Client: The target is a pyridoxamine 5'-phosphate oxidase family protein from Myxococcota, possibly a single domain of it.

Target sequence: MIRELQTAEIDRLLRSEIIGRLGFHARGRTDVVPITYVFDGKSIIGHTGLGHKVMMMRENPSVCFEVDHIDRTGGWESVLVHGEFQELHDDDATHALDALLDHIAAFERLDKRPVTHGAGRFAPGGGERPEVVFRIAIEDKTGRGGTILQRGA

Starting minibinder: DEDEERMRSLQKEFRSLYSEKRKVRSSADADDEELDELRPLLMVVLFRLESIAFGNGFSFFSFQ

Modelled complex:
Amino acid sequence: MIRELQTAEIDRLLRSEIIGRLGFHARGRTDVVPITYVFDGKSIIGHTGLGHKVMMMRENPSVCFEVDHIDRTGGWESVLVHGEFQELHDDDATHALDALLDHIAAFERLDKRPVTHGAGRFAPGGGERPEVVFRIAIEDKTGRGGTILQRGA
Amino acid sequence: DEDEERMRSLQKEFRSLYSEKRKVRSSADADDEELDELRPLLMVVLFRLESIAFGNGFSFFSFQ
Repeated sequence: MIRELQTAEIDRLLRSEIIGRLGFHARGRTDVVPITYVFDGKSIIGHTGLGHKVMMMRENPSVCFEVDHIDRTGGWESVLVHGEFQELHDDDATHALDALLDHIAAFERLDKRPVTHGAGRFAPGGGERPEVVFRIAIEDKTGRGGTILQRGA
Repeated sequence: DEDEERMRSLQKEFRSLYSEKRKVRSSADADDEELDELRPLLMVVLFRLESIAFGNGFSFFSFQ
């Protein structure tokens, strides 16, 4: 059975993952990209290189963010966030980056197997830093859970 | 396979740099200048990890 998650369950999922999906829309185009993130209790904190997604979110800062987890038994939880893209600067950006790094370093599943290794190449990056540190100021968060393996009837 | 070896190498580098950052932060004479030097190095390694993990789109969703 599909159930609605309580606030504590929503927050626990947001705190227990490091990769989510960021959705944004501008000029008739909708894109979804993965991001590394941390939940600080009121915002989703992330970073990205300057590029087309930042330009789209500057034009339309209304974004969504999704994270989920599927356990070994097929039990699943999913959280959807709606919020506002806001760029961070100076001390706010430094604090956000430290929180992100602390979260990633504490994450027990940092070495999870990738789905595929496709033709992806290591991007050039020696000495390069993320150009945009941002938060999603959360306006709404909802969650659902269930099990994949349960046959309905 | 080559991406798996690179991923493991980058994870080891990340852990080493983070361990150094944690030691600086926890010292009685914590120095913001040293932390400001280590943070960019960690972000470079994180960017490289993300490039491998995200380069194939939905690679995180496979559990086969």

Consultant: Every structure and every effect on binding discussed here is computed, not measured.

Client: The first trial edits the binder with L41Q/F58P. L41 sits in helix 2 and F58 in a loop, neither in steady contact with the target. Would you tag the prediction better, worse or tie?

Consultant: Better, so both edits enter the running best. The binder shifts and Q41 packs against target P124, while P58 makes no lasting contact. Glutamine may suit a partly exposed edge, and proline may stiffen the loop, but their contributions cannot be separated.

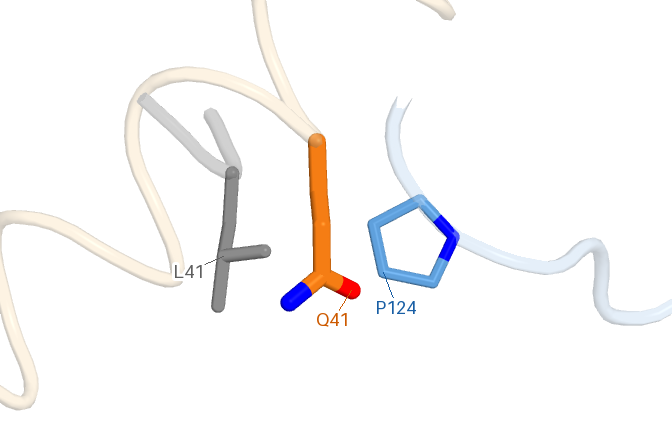
L41Q near target P124, with the old side chain gray, the new one orange and target residues blue. Here and below, any dashes link polar atoms that lie close in one sampled model; the description keeps to bonds found in a majority of the models.

Client: Is E5M/L46F a predicted gain in affinity? E5, in helix 1, has no stable partner; L46, in helix 2, packs against target H47 and I104.

Consultant: No, predicted affinity drops sharply. M5 stays unengaged, and F46 keeps target I104 but trades H47 for T36 as the binder moves. The ring may be too bulky for a site that fits leucine.

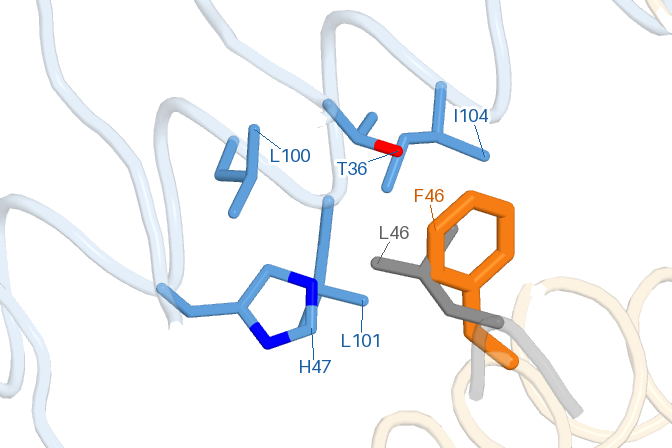
L46F with target T36, H47, L100, L101 and I104.

Client: I need something at least as good as the running best. Does L17W/S59T clear that bar? Neither L17 in helix 1 nor loop residue S59 holds onto the target.

Consultant: No, it is predicted to fall far short, with no reliable placement on the target. Lost contacts cannot explain this, though tryptophan might crowd the binder's own helices.

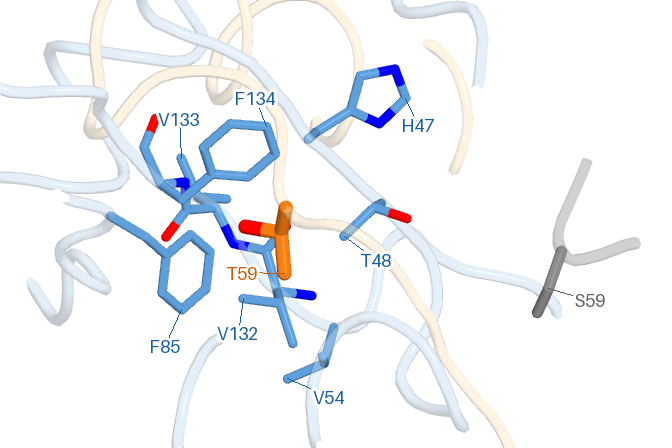
S59T laid onto the earlier design's pose, near target H47, T48 and V54.

Client: In E5Q/F61G, E5 again has no partner, and loop residue F61 only grazes target T36. What is the expected effect on binding?

Consultant: Neutral, and the running best stays. Neither new residue engages the target, though the binder shifts and its F47 meets target E131. The ring at 61 seems dispensable.

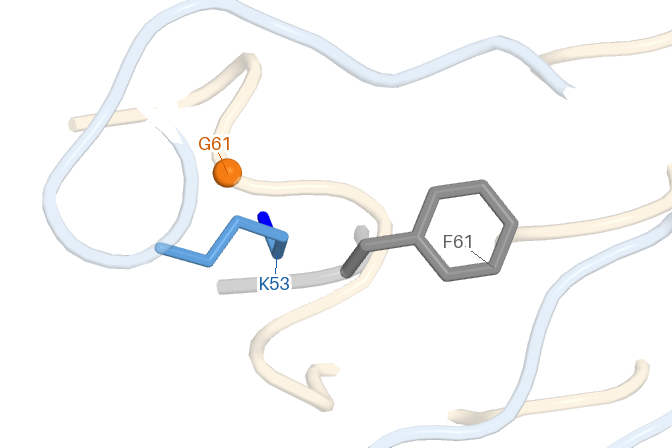
F61G near target K53, with the old binder laid onto the new pose.

Client: L42F/E50W changes helix 2. L42 packs on target L101, while E50 hydrogen-bonds to target T36 and H47 and rests against T36. Is the variant a weaker or stronger partner?

Consultant: Much weaker, the prediction suggests, and no dependable binding arrangement emerges. Tryptophan cannot accept hydrogen bonds as glutamate does, and both edits add bulk to the contact face. Either could be responsible.

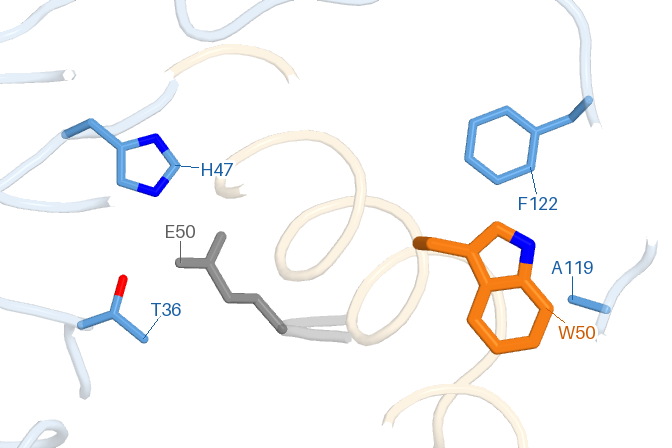
E50W laid onto the earlier design's pose, with target T36, H47, A119 and F122.

Client: Would L10V/R48L disrupt binding? In the running best, neither L10 in helix 1 nor R48 in helix 2 steadily touches the target.

Consultant: Yes, modelled binding is badly disrupted. The new residues also lack partners, and the repositioned binder even gains packing between its E50 and target H47. The contacts leave the loss unexplained.

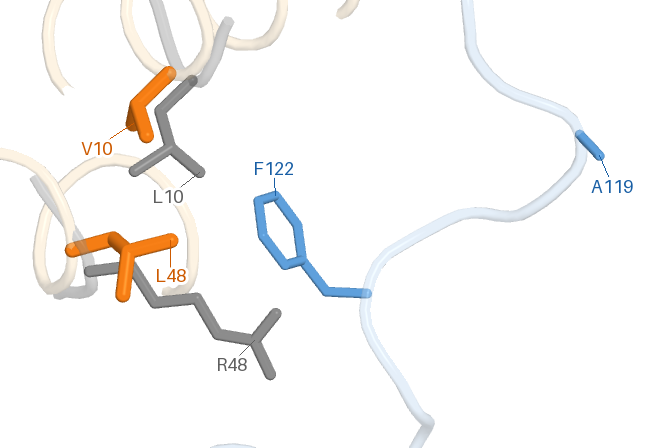
R48L and L10V near target A119 and F122.

Client: L10R/R25G replaces that same L10, along with R25, which forms a salt bridge from helix 1 to target D102. Better, worse or tie?

Consultant: Far worse by prediction, with the binder's position left uncertain. Glycine cannot pair with an aspartate and tends to loosen helices. Putting a charge in place of L10 may also hurt.

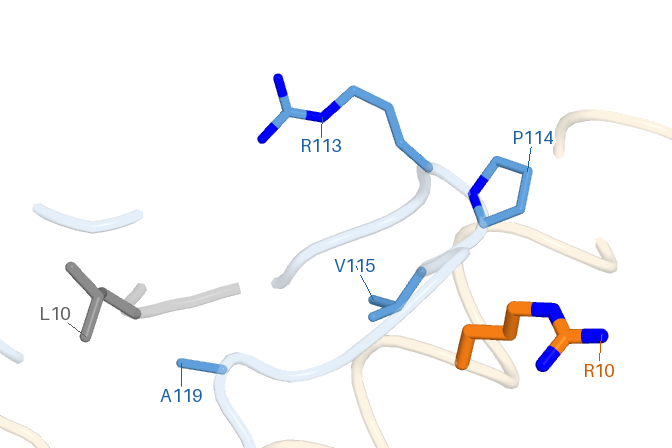
L10R laid onto the earlier design's pose, near target R113, P114, V115 and A119.

Client: Does E13W/S62I gain affinity? E13, in helix 1, lies against target F122, and loop residue S62 has no regular contact.

Consultant: No, it greatly reduces computed affinity. W13 still meets target F122, and I62 reaches target I19 in a shifted pose. Those hydrophobic pairings look reasonable, so they do not account for the drop.

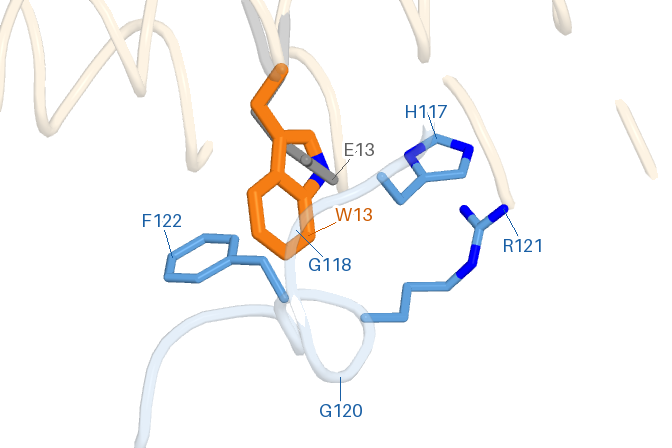
E13W with target H117, G118, G120, R121 and F122.

Client: Does F14W/R39A at least match the running best? F14, in helix 1, nestles among target L101, I104 and A105. R39, in helix 2, packs on target T94 and L97 and forms a salt bridge with D98.

Consultant: No, the prediction is far below it and gives no trustworthy pose. Tryptophan may overfill the hydrophobic patch, while alanine gives up arginine's reach and charge. The blame cannot be divided.

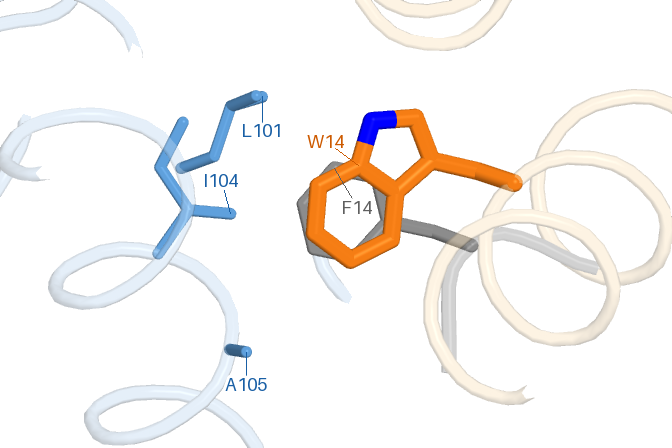
F14W with target L101, I104 and A105.

Client: What is the effect of L10S/F47L? L10 lacks a target partner, and F47, in helix 2, just brushes target E128.

Consultant: Strongly negative, as modelled. S10 is unengaged, L47 packs on target H47 and E131, and binder M43 loses target L101 as the pose changes. Valine, arginine and serine at 10 all accompany large losses, so L10 may support the binder's fold, although it is never edited alone.

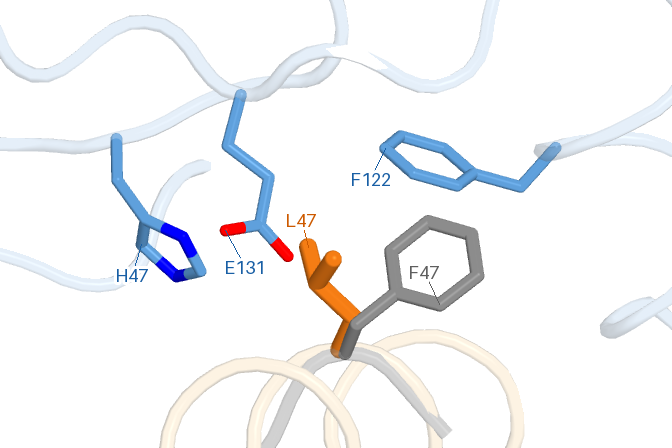
F47L with target H47, F122 and E131, the old binder laid onto the new pose.

Client: D1S/F47I replaces the same lightly touching F47, plus D1 at the binder's free N-terminus. Weaker or stronger?

Consultant: Stronger, it appears from the prediction, and both edits join the running best. The binder shifts and I47 packs against target E131, while S1 stays free. Isoleucine may fit well along the glutamate's carbon chain. Leucine reaches E131 too, but its accompanying edit differs, so this does not establish a preference between them.

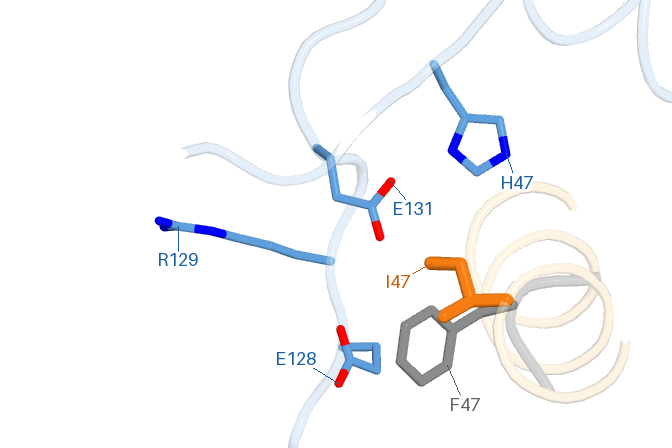
F47I with target H47, E128, R129 and E131.

Client: Would K12V/Y18N, both in helix 1, disrupt binding? K12 has no steady contact. Y18 hydrogen-bonds to target D102 and packs on D102 and A105.

Consultant: No, predicted binding looks undisturbed, and the edits are not kept. V12 has no partner, while N18 retains the hydrogen bond and the A105 contact. In the shifted pose, binder R15 hydrogen-bonds to the backbone of target A105 and F107, and binder K21 pairs with target D102. These gains may offset binder R39 losing target L97 and binder M43 losing target L101.

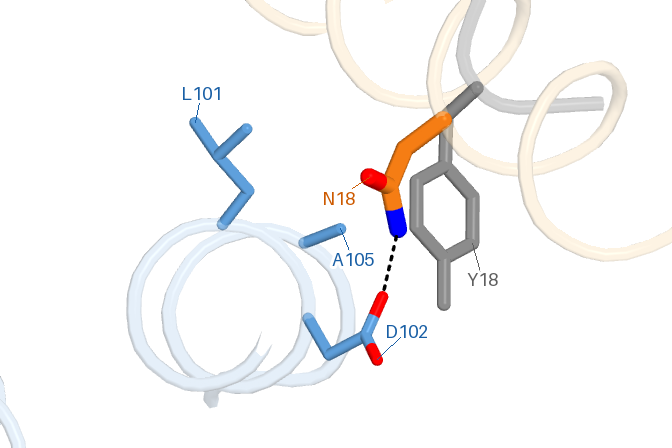
Y18N with target L101, D102 and A105.

Client: How would you tag F61Q/Q64D? Both residues lie in the binder's tail, without lasting target contacts in the running best.

Consultant: A predicted tie, so nothing carries forward. Q61 grazes target K53, and D64 grazes target G51 and H52. With the binder displaced, its F63 gains target H52 while its E50 stops packing on target T36. Position 61 again seems tolerant.

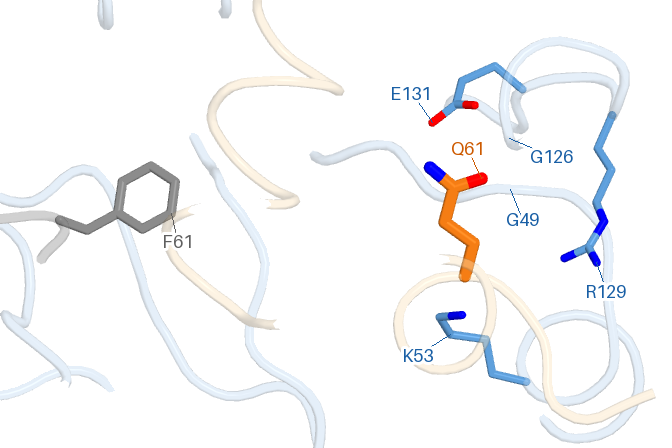
F61Q near target G49, K53 and E131, with the old binder laid onto the new pose.

Client: Is S16Y/R48I a gain in affinity? S16, in helix 1, has no stable partner, and R48 now skims target P124.

Consultant: No, it reduces predicted affinity. The binder moves, with Y16 against target V115, H117 and G118, and I48 against target F122. Added packing need not help, and these contacts do not reveal the cause.

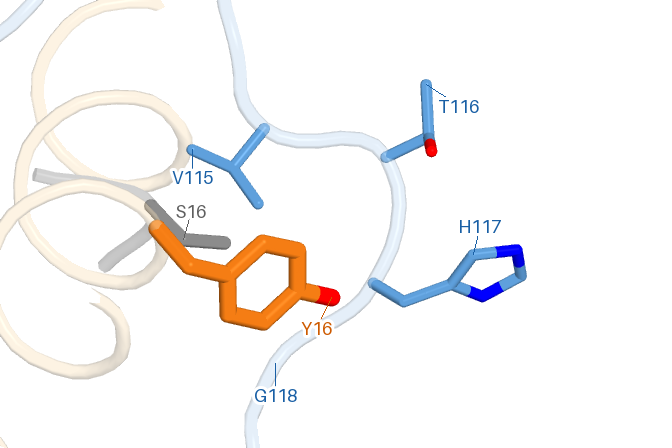
S16Y with target V115, T116, H117 and G118.

Client: Does E50K/F54T hold level with the running best? E50 hydrogen-bonds to target T36 and H47 and packs on T36. F54, further along helix 2, covers target I19, P34, I35 and T36.

Consultant: No, it is expected to fall far short, and no convincing pose is found. Lysine reverses the charge and cannot accept those hydrogen bonds, while threonine is probably too small to cover the hydrophobic strand surface. Both replacements of E50 accompany large losses, though neither is isolated.

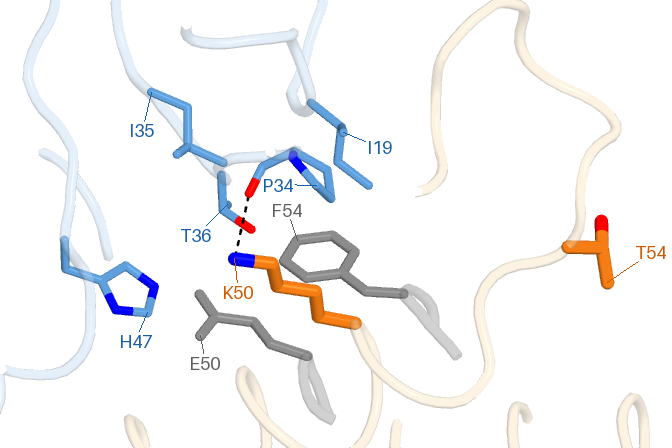
E50K and F54T with target I19, P34, I35, T36 and H47.

Client: What does R15E/R25H do to binding? In helix 1, R15 lightly touches target E108 and D111, and R25 makes its salt bridge with target D102.

Consultant: The computed effect is negative. After a shift, E15 only brushes target R109 and H25 has no steady partner. Histidine, like glycine earlier, lacks arginine's length and dependable charge, so the lost bridge is a plausible cause. E15 may also be repelled by the nearby acidic residues.

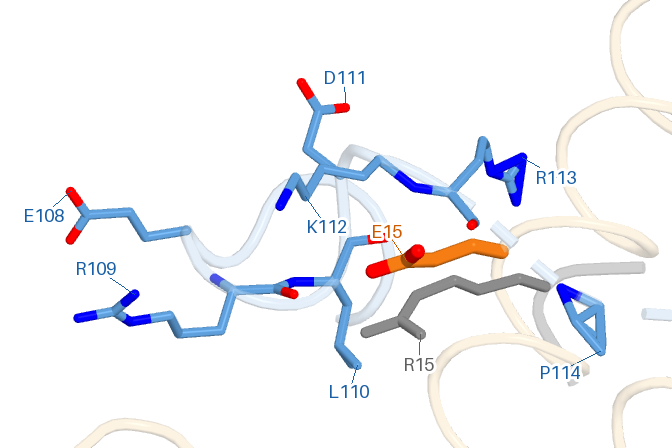
R15E beside target E108, R109, L110 and D111.

Client: Is R48E/F63L a weaker or stronger partner? R48 skims target P124, and F63, in the tail, is unengaged.

Consultant: Apparently neither, by prediction, so the running best stands. The pose changes: E48 packs on target F122, binder F61 meets target R21, and L63 stays free. Position 48 evidently need not be positive. It may prefer polar residues, since the leucine and isoleucine variants both lose ground, but each carries another edit.

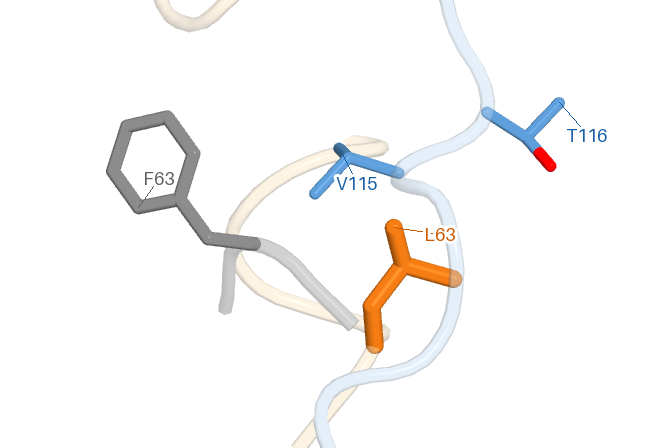
F63L near target V115 and T116, with the old binder laid onto the new pose.

Client: Would A30P/M43L disrupt binding? A30 sits in the loop between the helices, with no target partner. M43, in helix 2, packs on target H47, L97 and L101.

Consultant: No, it enhances predicted binding, and both edits pass into the running best. L43 keeps target H47 and L97 and exchanges L101 for E131. As the binder resettles, its R39 adds packing on target D98 and its E50 loses packing on target T36. Leucine is less flexible than methionine, and P30, still making no contact, may steady the turn. Either could help.

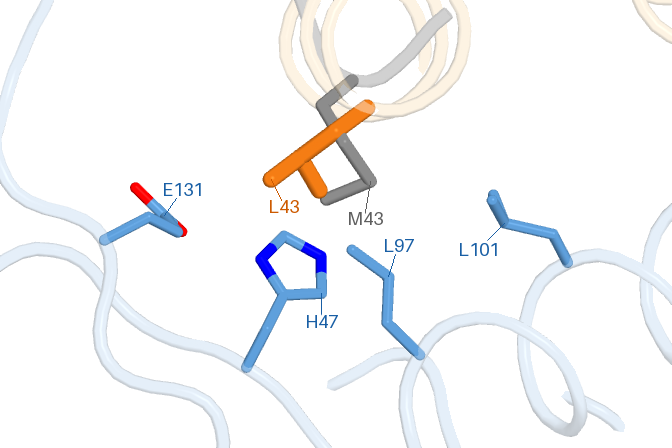
M43L with target H47, L97, L101 and E131.

Client: Better, worse or tie for Q11H/S51E? Q11, in helix 1, rests on target L110, and S51, in helix 2, has no regular contact.

Consultant: A tie in the prediction, so neither edit is kept. H11 packs against and hydrogen-bonds to target E108, while E51 stays unpartnered. The shift brings binder R15 onto target L110, binder E13 onto target F122 and binder E50 back against target T36. This edge seems to allow alternative arrangements.

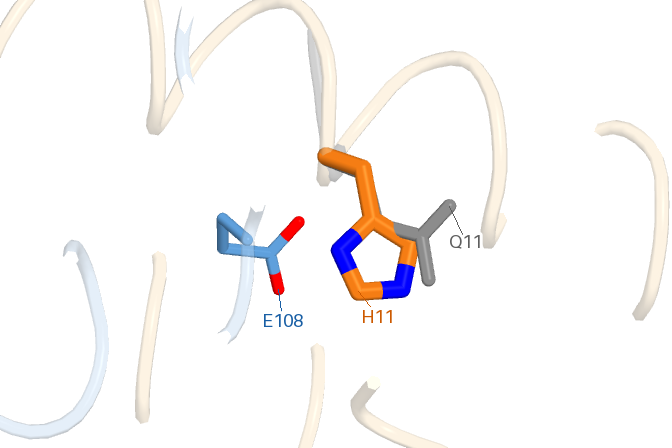
Q11H near target E108, with the old binder laid onto the new pose.

Client: Which design is best overall?

Consultant: The one carrying D1S/A30P/L41Q/M43L/F47I/F58P. It is predicted to bind far better than the start, with a confidently modelled interface.

Final sequence: SEDEERMRSLQKEFRSLYSEKRKVRSSADPDDEELDELRPQLLVVLIRLESIAFGNGPSFFSFQ

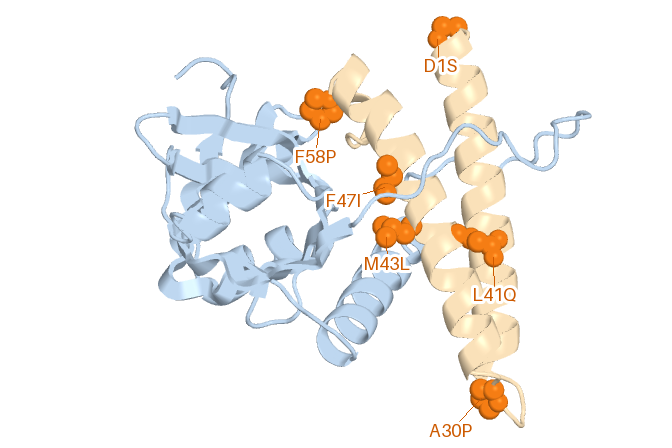
The whole final complex, with the target pale blue, the binder pale orange and side chains that differ from the start as orange spheres.

Client: What does this target want from a binder?

Consultant: The predictions favor a closely fitted hydrophobic center. Binder F14, L42 and L46 cover the target helix bearing L101, I104 and A105. Medium aliphatic side chains at binder 43 and 47 meet target E131, with L43 also reaching H47 and L97. Binder F54 spreads its ring over target I19, P34 and I35.

Around that center, they favor positive side chains at binder 21, 25 and 39, facing target D98 and D102. Binder 18 suits a hydrogen-bond donor to D102, either tyrosine or asparagine, and binder 50 suits a glutamate accepting hydrogen bonds from target T36 and H47. Binder 11 and the tail are more forgiving.

Since edits always come in pairs, the warnings are inferences. The predictions argue against larger rings at 14, 42 and 46, shrinking F54, and replacing E50, R25 or R39. They also favor leaving L10 alone, even though it has no steady target contact.